Student: The target is a histidine triad nucleotide-binding protein from the Parcubacteria group: MTQPDPACLFCRIVAGEIPSTPVYRDTQLYVFPDVHPRAPVHLLIVPIEHLLPSIAEMSEKHIGLVGQMVYRAKLLAEEQGIAADGYRLVFNVRQHGGQEVDHVHLHLLGGQPLGRLG

The starting design is an 85-residue minibinder: HYRRLSKEKFEKALKLLKEEYKKEKSLAKKFGEKLLIGIVVSIGYGIDAKEAYEAFIEHKKIKDEKDKKGLKKLIKKAEEFFKKQ

Here is the predicted structure of the unmutated complex.
Amino acid sequence: MTQPDPACLFCRIVAGEIPSTPVYRDTQLYVFPDVHPRAPVHLLIVPIEHLLPSIAEMSEKHIGLVGQMVYRAKLLAEEQGIAADGYRLVFNVRQHGGQEVDHVHLHLLGGQPLGRLG
Amino acid sequence: HYRRLSKEKFEKALKLLKEEYKKEKSLAKKFGEKLLIGIVVSIGYGIDAKEAYEAFIEHKKIKDEKDKKGLKKLIKKAEEFFKKQ
């Protein structure tokens, strides 16, 4: 998105207008804890630009971005000390998938046994 | 039922809350429009008012008691707006 959506929660967080605890930041990605964590480690990996609202709208040009999000999650799992026991990576896609913010984001969940899918 | 923040609701809330924010001259001078936008979007997405208050206090390092009171008033006004729809 060449113009950030003023009503987008994640755009406001990335811009520093809404408080968050930075865990990682580079030119493409910002990572911060979910405010309502579902596990001892619950991080959101978010592209800084509002380029992609949902995985449902992904095209080939977004493969690199999504790959970097997943790779960063793997590195963060190592840094958070949850790699050995395991973790879950989740993209919620649209309403039935539980997506609440139309700015693509990857959940990294771990630090305890996680429940069954579905 | 998830709460979503439309551009229309955002703009209406921002317009209303700007009038209240002008009354909080110390907050407005220190933190500008970015604080107000942050409040509107946070509450508009359904973030709990107490959690938002505590997060803004900590993040902006607000120590002045009048500013804390003004922040609480603004958050309460935003909450009331979004409850009415």

How does it sit?

Tutor: The prediction finds no reliable placement for it on the target. Every structure and binding effect here is computed rather than measured.

Student: What does K60Y do in the first round?

Tutor: It is expected to help. With Lys60 the binder has no settled position, whereas Tyr60, in helix 4, hydrogen-bonds to the backbone of target Glu17, plausibly anchoring that helix. This becomes the parent sequence, the best so far, against which the next substitutions are judged.

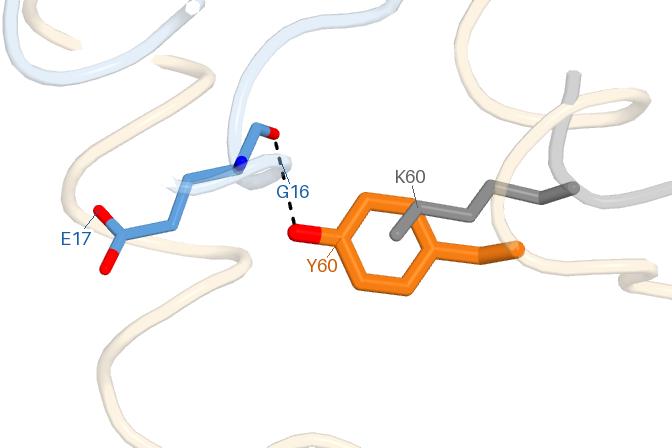
K60Y near target Gly16 and Glu17, with the old side chain gray, the new one orange and target residues blue. The close-ups each come from a single predicted structure, whose polar contacts are dashed; the text follows the consensus of the predictions, so the two can differ.

Student: And Y2W+F10W+Y45F?

Tutor: That is expected to hurt, and the placement becomes uncertain. In the parent, Tyr2 in the N-terminal loop lies against target Leu9, Val35, Glu100 and Val101. Binder Phe10, in helix 1, meets target Pro6 and Ala7, whose backbone hydrogen-bonds to Tyr45 in helix 3. Phenylalanine lacks that hydroxyl and the tryptophans add bulk, but their effects cannot be separated.

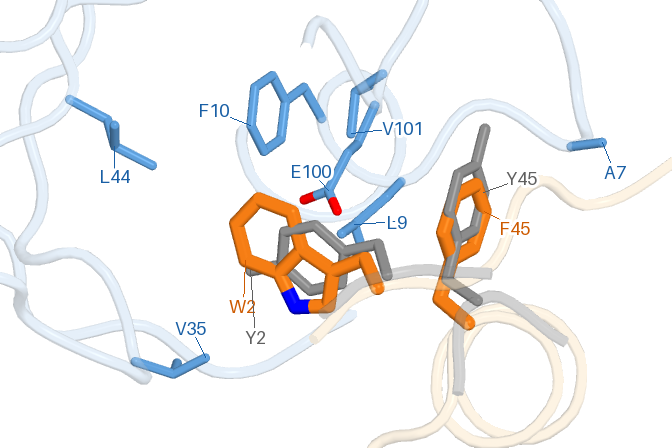
Y2W and Y45F with target Ala7, Leu9, Val35, Glu100 and Val101.

Student: What about K34F+I47E+Y60E?

Tutor: These are expected to hurt badly, leaving no dependable pose. The parent's Lys34, in helix 3, rests against target Glu17, and its loop residue Ile47 grazes target Leu9. Removing a positive charge and replacing Tyr60 with an acid, both near that target glutamate, may be unfavorable.

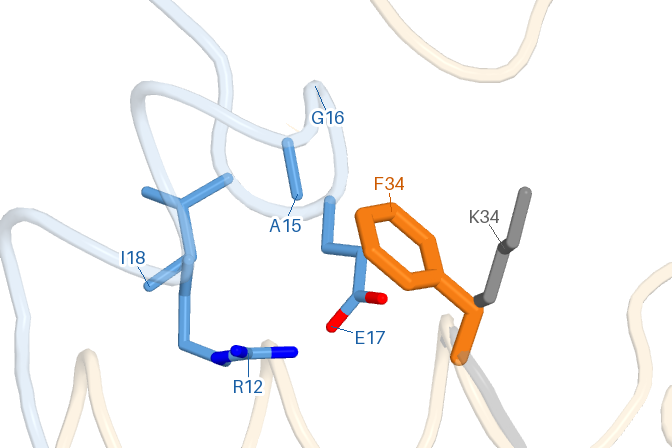
K34F, laid onto the parent's pose, near target Arg12, Glu17 and Ile18.

Student: How does A28Q+A55S fare?

Tutor: The pair is expected to help and becomes the parent sequence. Binder position 28, in helix 2, makes no lasting target contact either way. Ser55, in helix 4, sits against target Pro19 just as alanine does, so the contacts leave the gain unexplained.

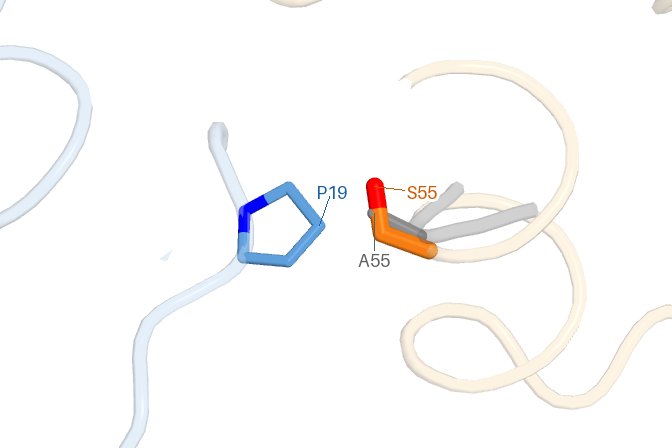
A55S beside target Pro19.

Student: Next is Y45L+H59F.

Tutor: It is expected to hurt severely, with no clear docking position. Both of the parent's residues hydrogen-bond to target backbone: Tyr45 at Ala7, and His59, in helix 4, at Gly16. Leucine and phenylalanine might still cover target Leu9 and Pro19, but neither side chain can supply those bonds.

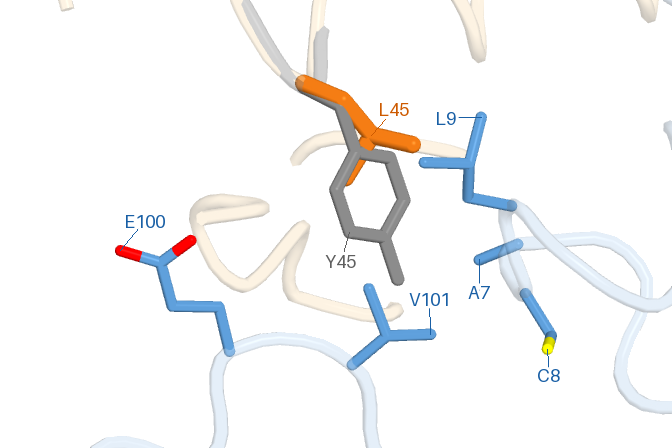
Y45L, laid onto the parent's pose, near target Ala7, Leu9 and Val101.

Student: Does K63E matter?

Tutor: It is expected to make little difference, so the parent stays. This binder loop position has no persistent target contact with either charge. Elsewhere, binder Tyr2 loses touch with target Val35, at no evident cost.

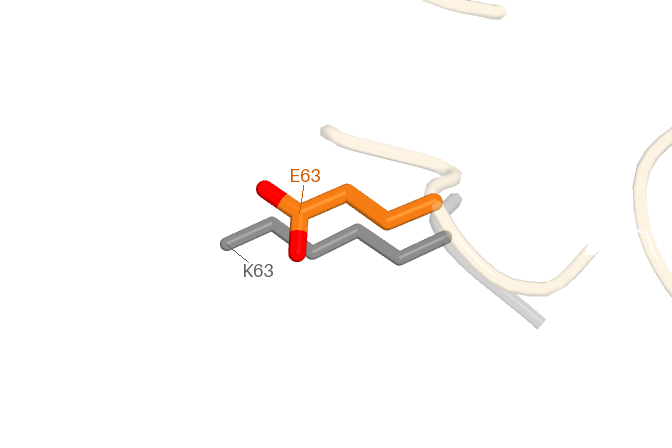
K63E, with no target residue close enough to draw.

Student: What happens with Y45W?

Tutor: The expected effect is about neutral, and Tyr45 is retained. Tryptophan keeps the hydrogen bond to target Ala7 and the contact with Leu9, and also reaches Val101, while binder Arg4 loses its bond to the backbone of target Gln99. Either aromatic hydrogen-bond donor seems to fit.

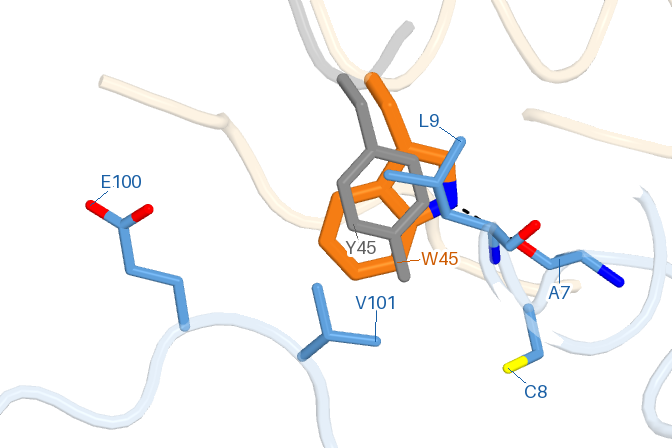
Y45W with target Ala7, Leu9 and Val101.

Student: And a round with F10W+K34R+Y45L?

Tutor: That is expected to hurt greatly, and no trustworthy pose emerges. Arginine preserves the binder's charge near target Glu17, but tryptophan may crowd target Pro6 and Ala7, and leucine gives up the bond to Ala7. F10W and Y45L each recur in losing combinations, though neither is tested alone.

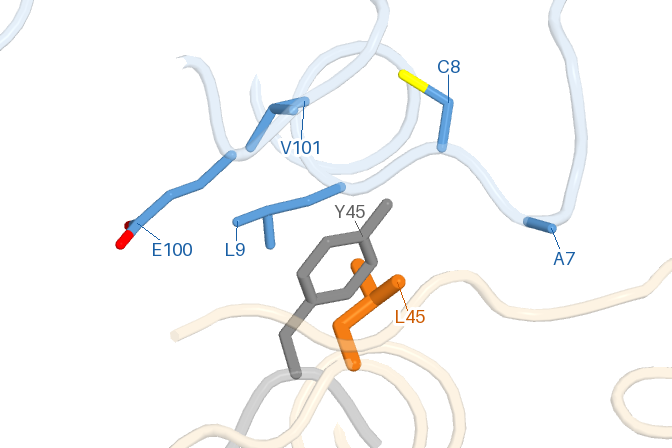
Y45L with target Ala7, Cys8 and Leu9.

Student: What of Y2M+V41Y+S42L?

Tutor: Together they are expected to hurt a great deal, and the binder's position is unresolved. In the parent's helix 3, Val41 nestles among target Ala7, Leu9, Arg12 and Ile18, and Ser42 skims Ile18. Larger side chains may not fit there, though the binder also loses Tyr2's ring.

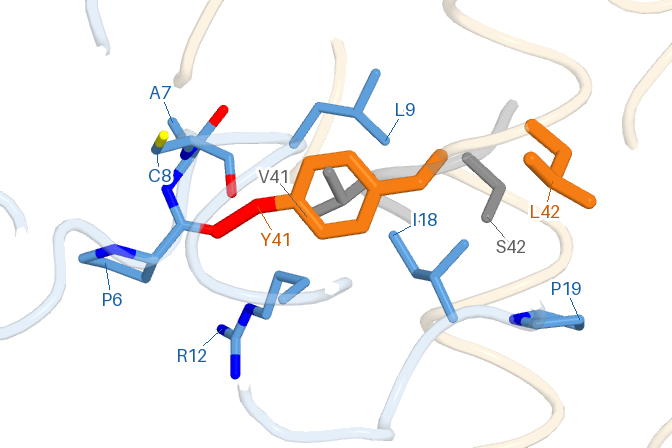
V41Y and S42L near target Ala7, Leu9, Arg12 and Ile18.

Student: How about G38A?

Tutor: It is expected to help substantially and gives the new parent sequence. Binder Gly38 only brushes target Glu17 and Ile18, whereas alanine packs against Glu17. Binder Tyr2 also gains contact with target Phe10. The methyl group may fill a small gap and steady helix 3, since alanine favors helices more than glycine does.

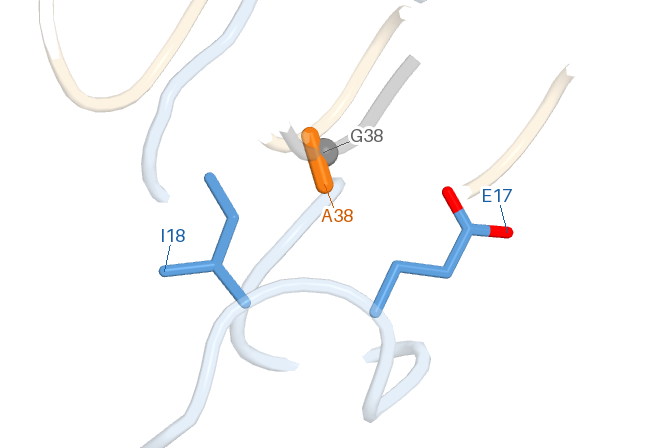
G38A beside target Glu17 and Ile18.

Student: What does Y2I do?

Tutor: It is expected to leave binding much the same, so the parent stands. Binder Tyr2 contacts target Leu9, Phe10, Val35 and Val101, and its backbone hydrogen-bonds to Glu100. Isoleucine trades all that for contact with target His36. Apparently those many contacts are replaceable.

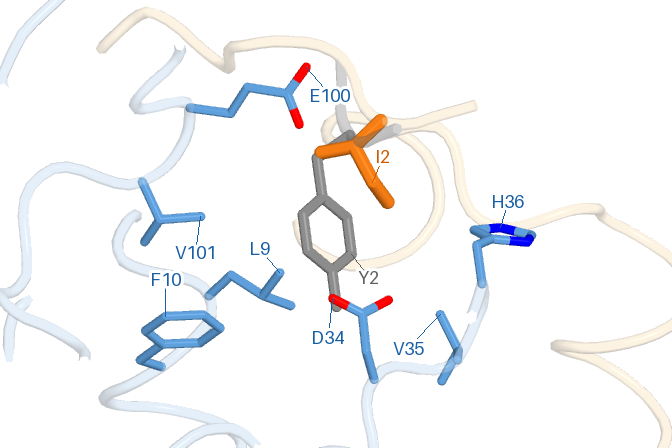
Y2I with target Leu9, Phe10, Val35, His36 and Val101.

Student: And Y2F+A38E+I47L?

Tutor: This set is expected to hurt sharply, with no convincing placement. Phenylalanine keeps the ring at binder position 2, and leucine replaces an isoleucine that scarcely reaches target Leu9. A38E is the likeliest suspect, since it puts a longer, negative side chain beside target Glu17, but it is not isolated.

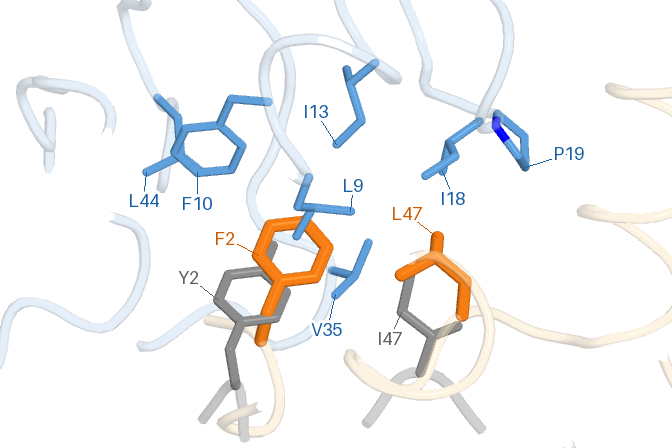
Y2F and I47L near target Leu9, Phe10, Ile18 and Val35.

Student: What about H1M+A38R?

Tutor: It is expected to hurt heavily, and the pose is again uncertain. The parent's His1 hydrogen-bonds to target Arg38 and, through its backbone, to target His36. Methionine loses that polar ring. Arginine at binder position 38 complements target Glu17 in charge but, like glutamate, may simply be too large.

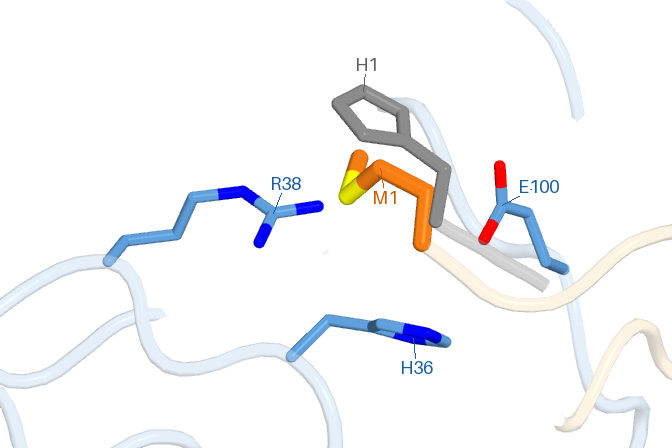
H1M near target His36, Arg38 and Glu100.

Student: How does Y2Q+S55W come out?

Tutor: The two are expected to hurt considerably. Binder Gln2 abandons the tyrosine's contacts and just grazes target Gln95. Binder His1 loses its bond to target His36, while binder Arg3 picks up target Glu100. Trp55 extends from target Pro19 to Glu17 and Ile18, but this broader contact does not rescue the pair.

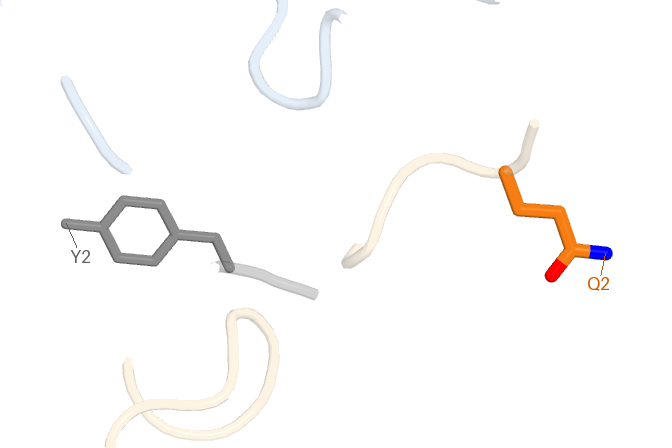
Y2Q, with the old binder laid onto the new pose and no target residue close enough to draw.

Student: And H59V?

Tutor: That substitution is expected to hurt. Valine still touches target Pro19 but cannot make histidine's hydrogen bond to the backbone of target Gly16. That loss probably matters, and a new salt bridge between binder Lys7 and target Asp5 does not make up for it.

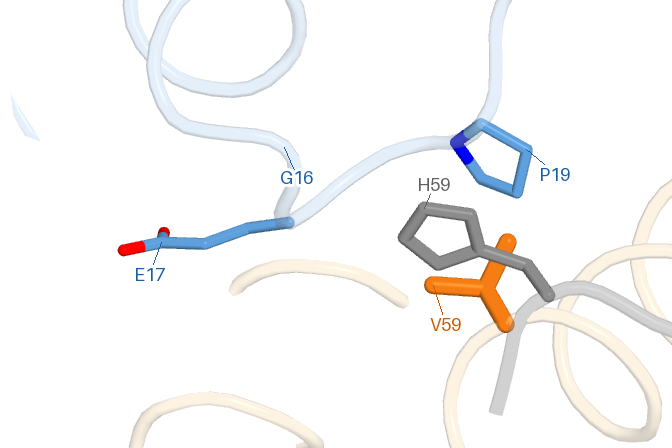
H59V with target Gly16, Glu17 and Pro19.

Student: What does L5M+K9E+Y21W do?

Tutor: It is expected to help and is carried forward. In the binder's N-terminal loop, Met5 packs against target Ala7, which leucine hardly reaches. Positions 9 and 21, in helix 1, have no stable target contact before or after. The salt bridge from binder Lys7 to target Asp5 appears here too. No single substitution can claim the gain.

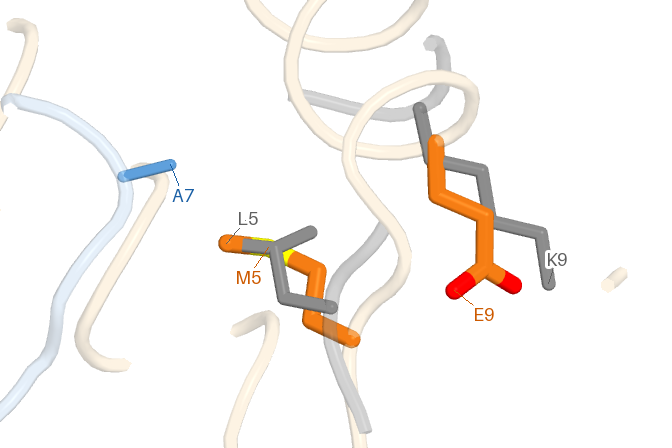
L5M and K9E, shown with target Ala7.

Student: Which design is best overall?

Tutor: That one, carrying L5M+K9E+Y21W+A28Q+G38A+A55S+K60Y. It has a confidently modelled interface and is predicted to bind far better than the starting design.

Its sequence is: HYRRMSKEEFEKALKLLKEEWKKEKSLQKKFGEKLLIAIVVSIGYGIDAKEAYESFIEHYKIKDEKDKKGLKKLIKKAEEFFKKQ

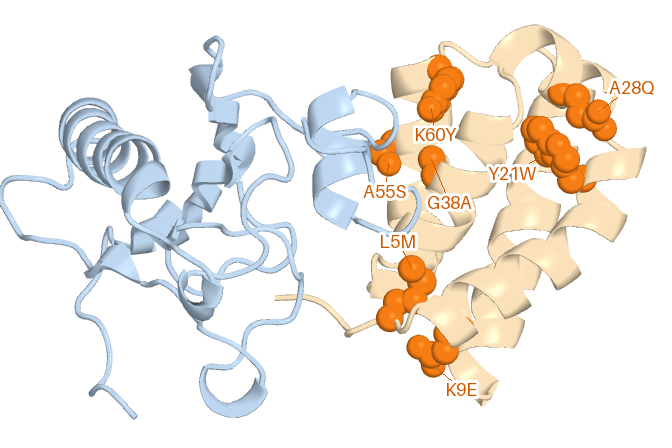
The final complex, with the target pale blue, the binder pale orange and side chains that differ from the start as orange spheres.

Student: So what does this target want from a binder?

Tutor: The predictions favor side chains that hydrogen-bond to the backbone of the target's Gly16–Glu17 loop, as binder His59 and Tyr60 do, with alanine at binder position 38 against Glu17. These have the clearest support, from single substitutions. Binder Lys34 also meets target Glu17, while Ser55 and Phe56 cover target Pro19.

Around target Pro6, Ala7 and Leu9, the model places hydrophobic groups: binder Met5, Phe10, a compact Val41, and tyrosine or tryptophan at 45, although the final Tyr45 packs without its earlier hydrogen bond. Binder position 2 accepts tyrosine or isoleucine. Binder His1 bonds through its backbone to target Asp34 and His36, and binder Arg4 and Lys7 pair with target Asp102 and Asp5.

The predictions argue against losing the hydrogen-bonding side chain at binder position 59. More tentatively, since these appear only in combinations, they disfavor bulk at 10, 38, 41, 42 or 55, leucine or phenylalanine at 45, and acids facing target Glu17.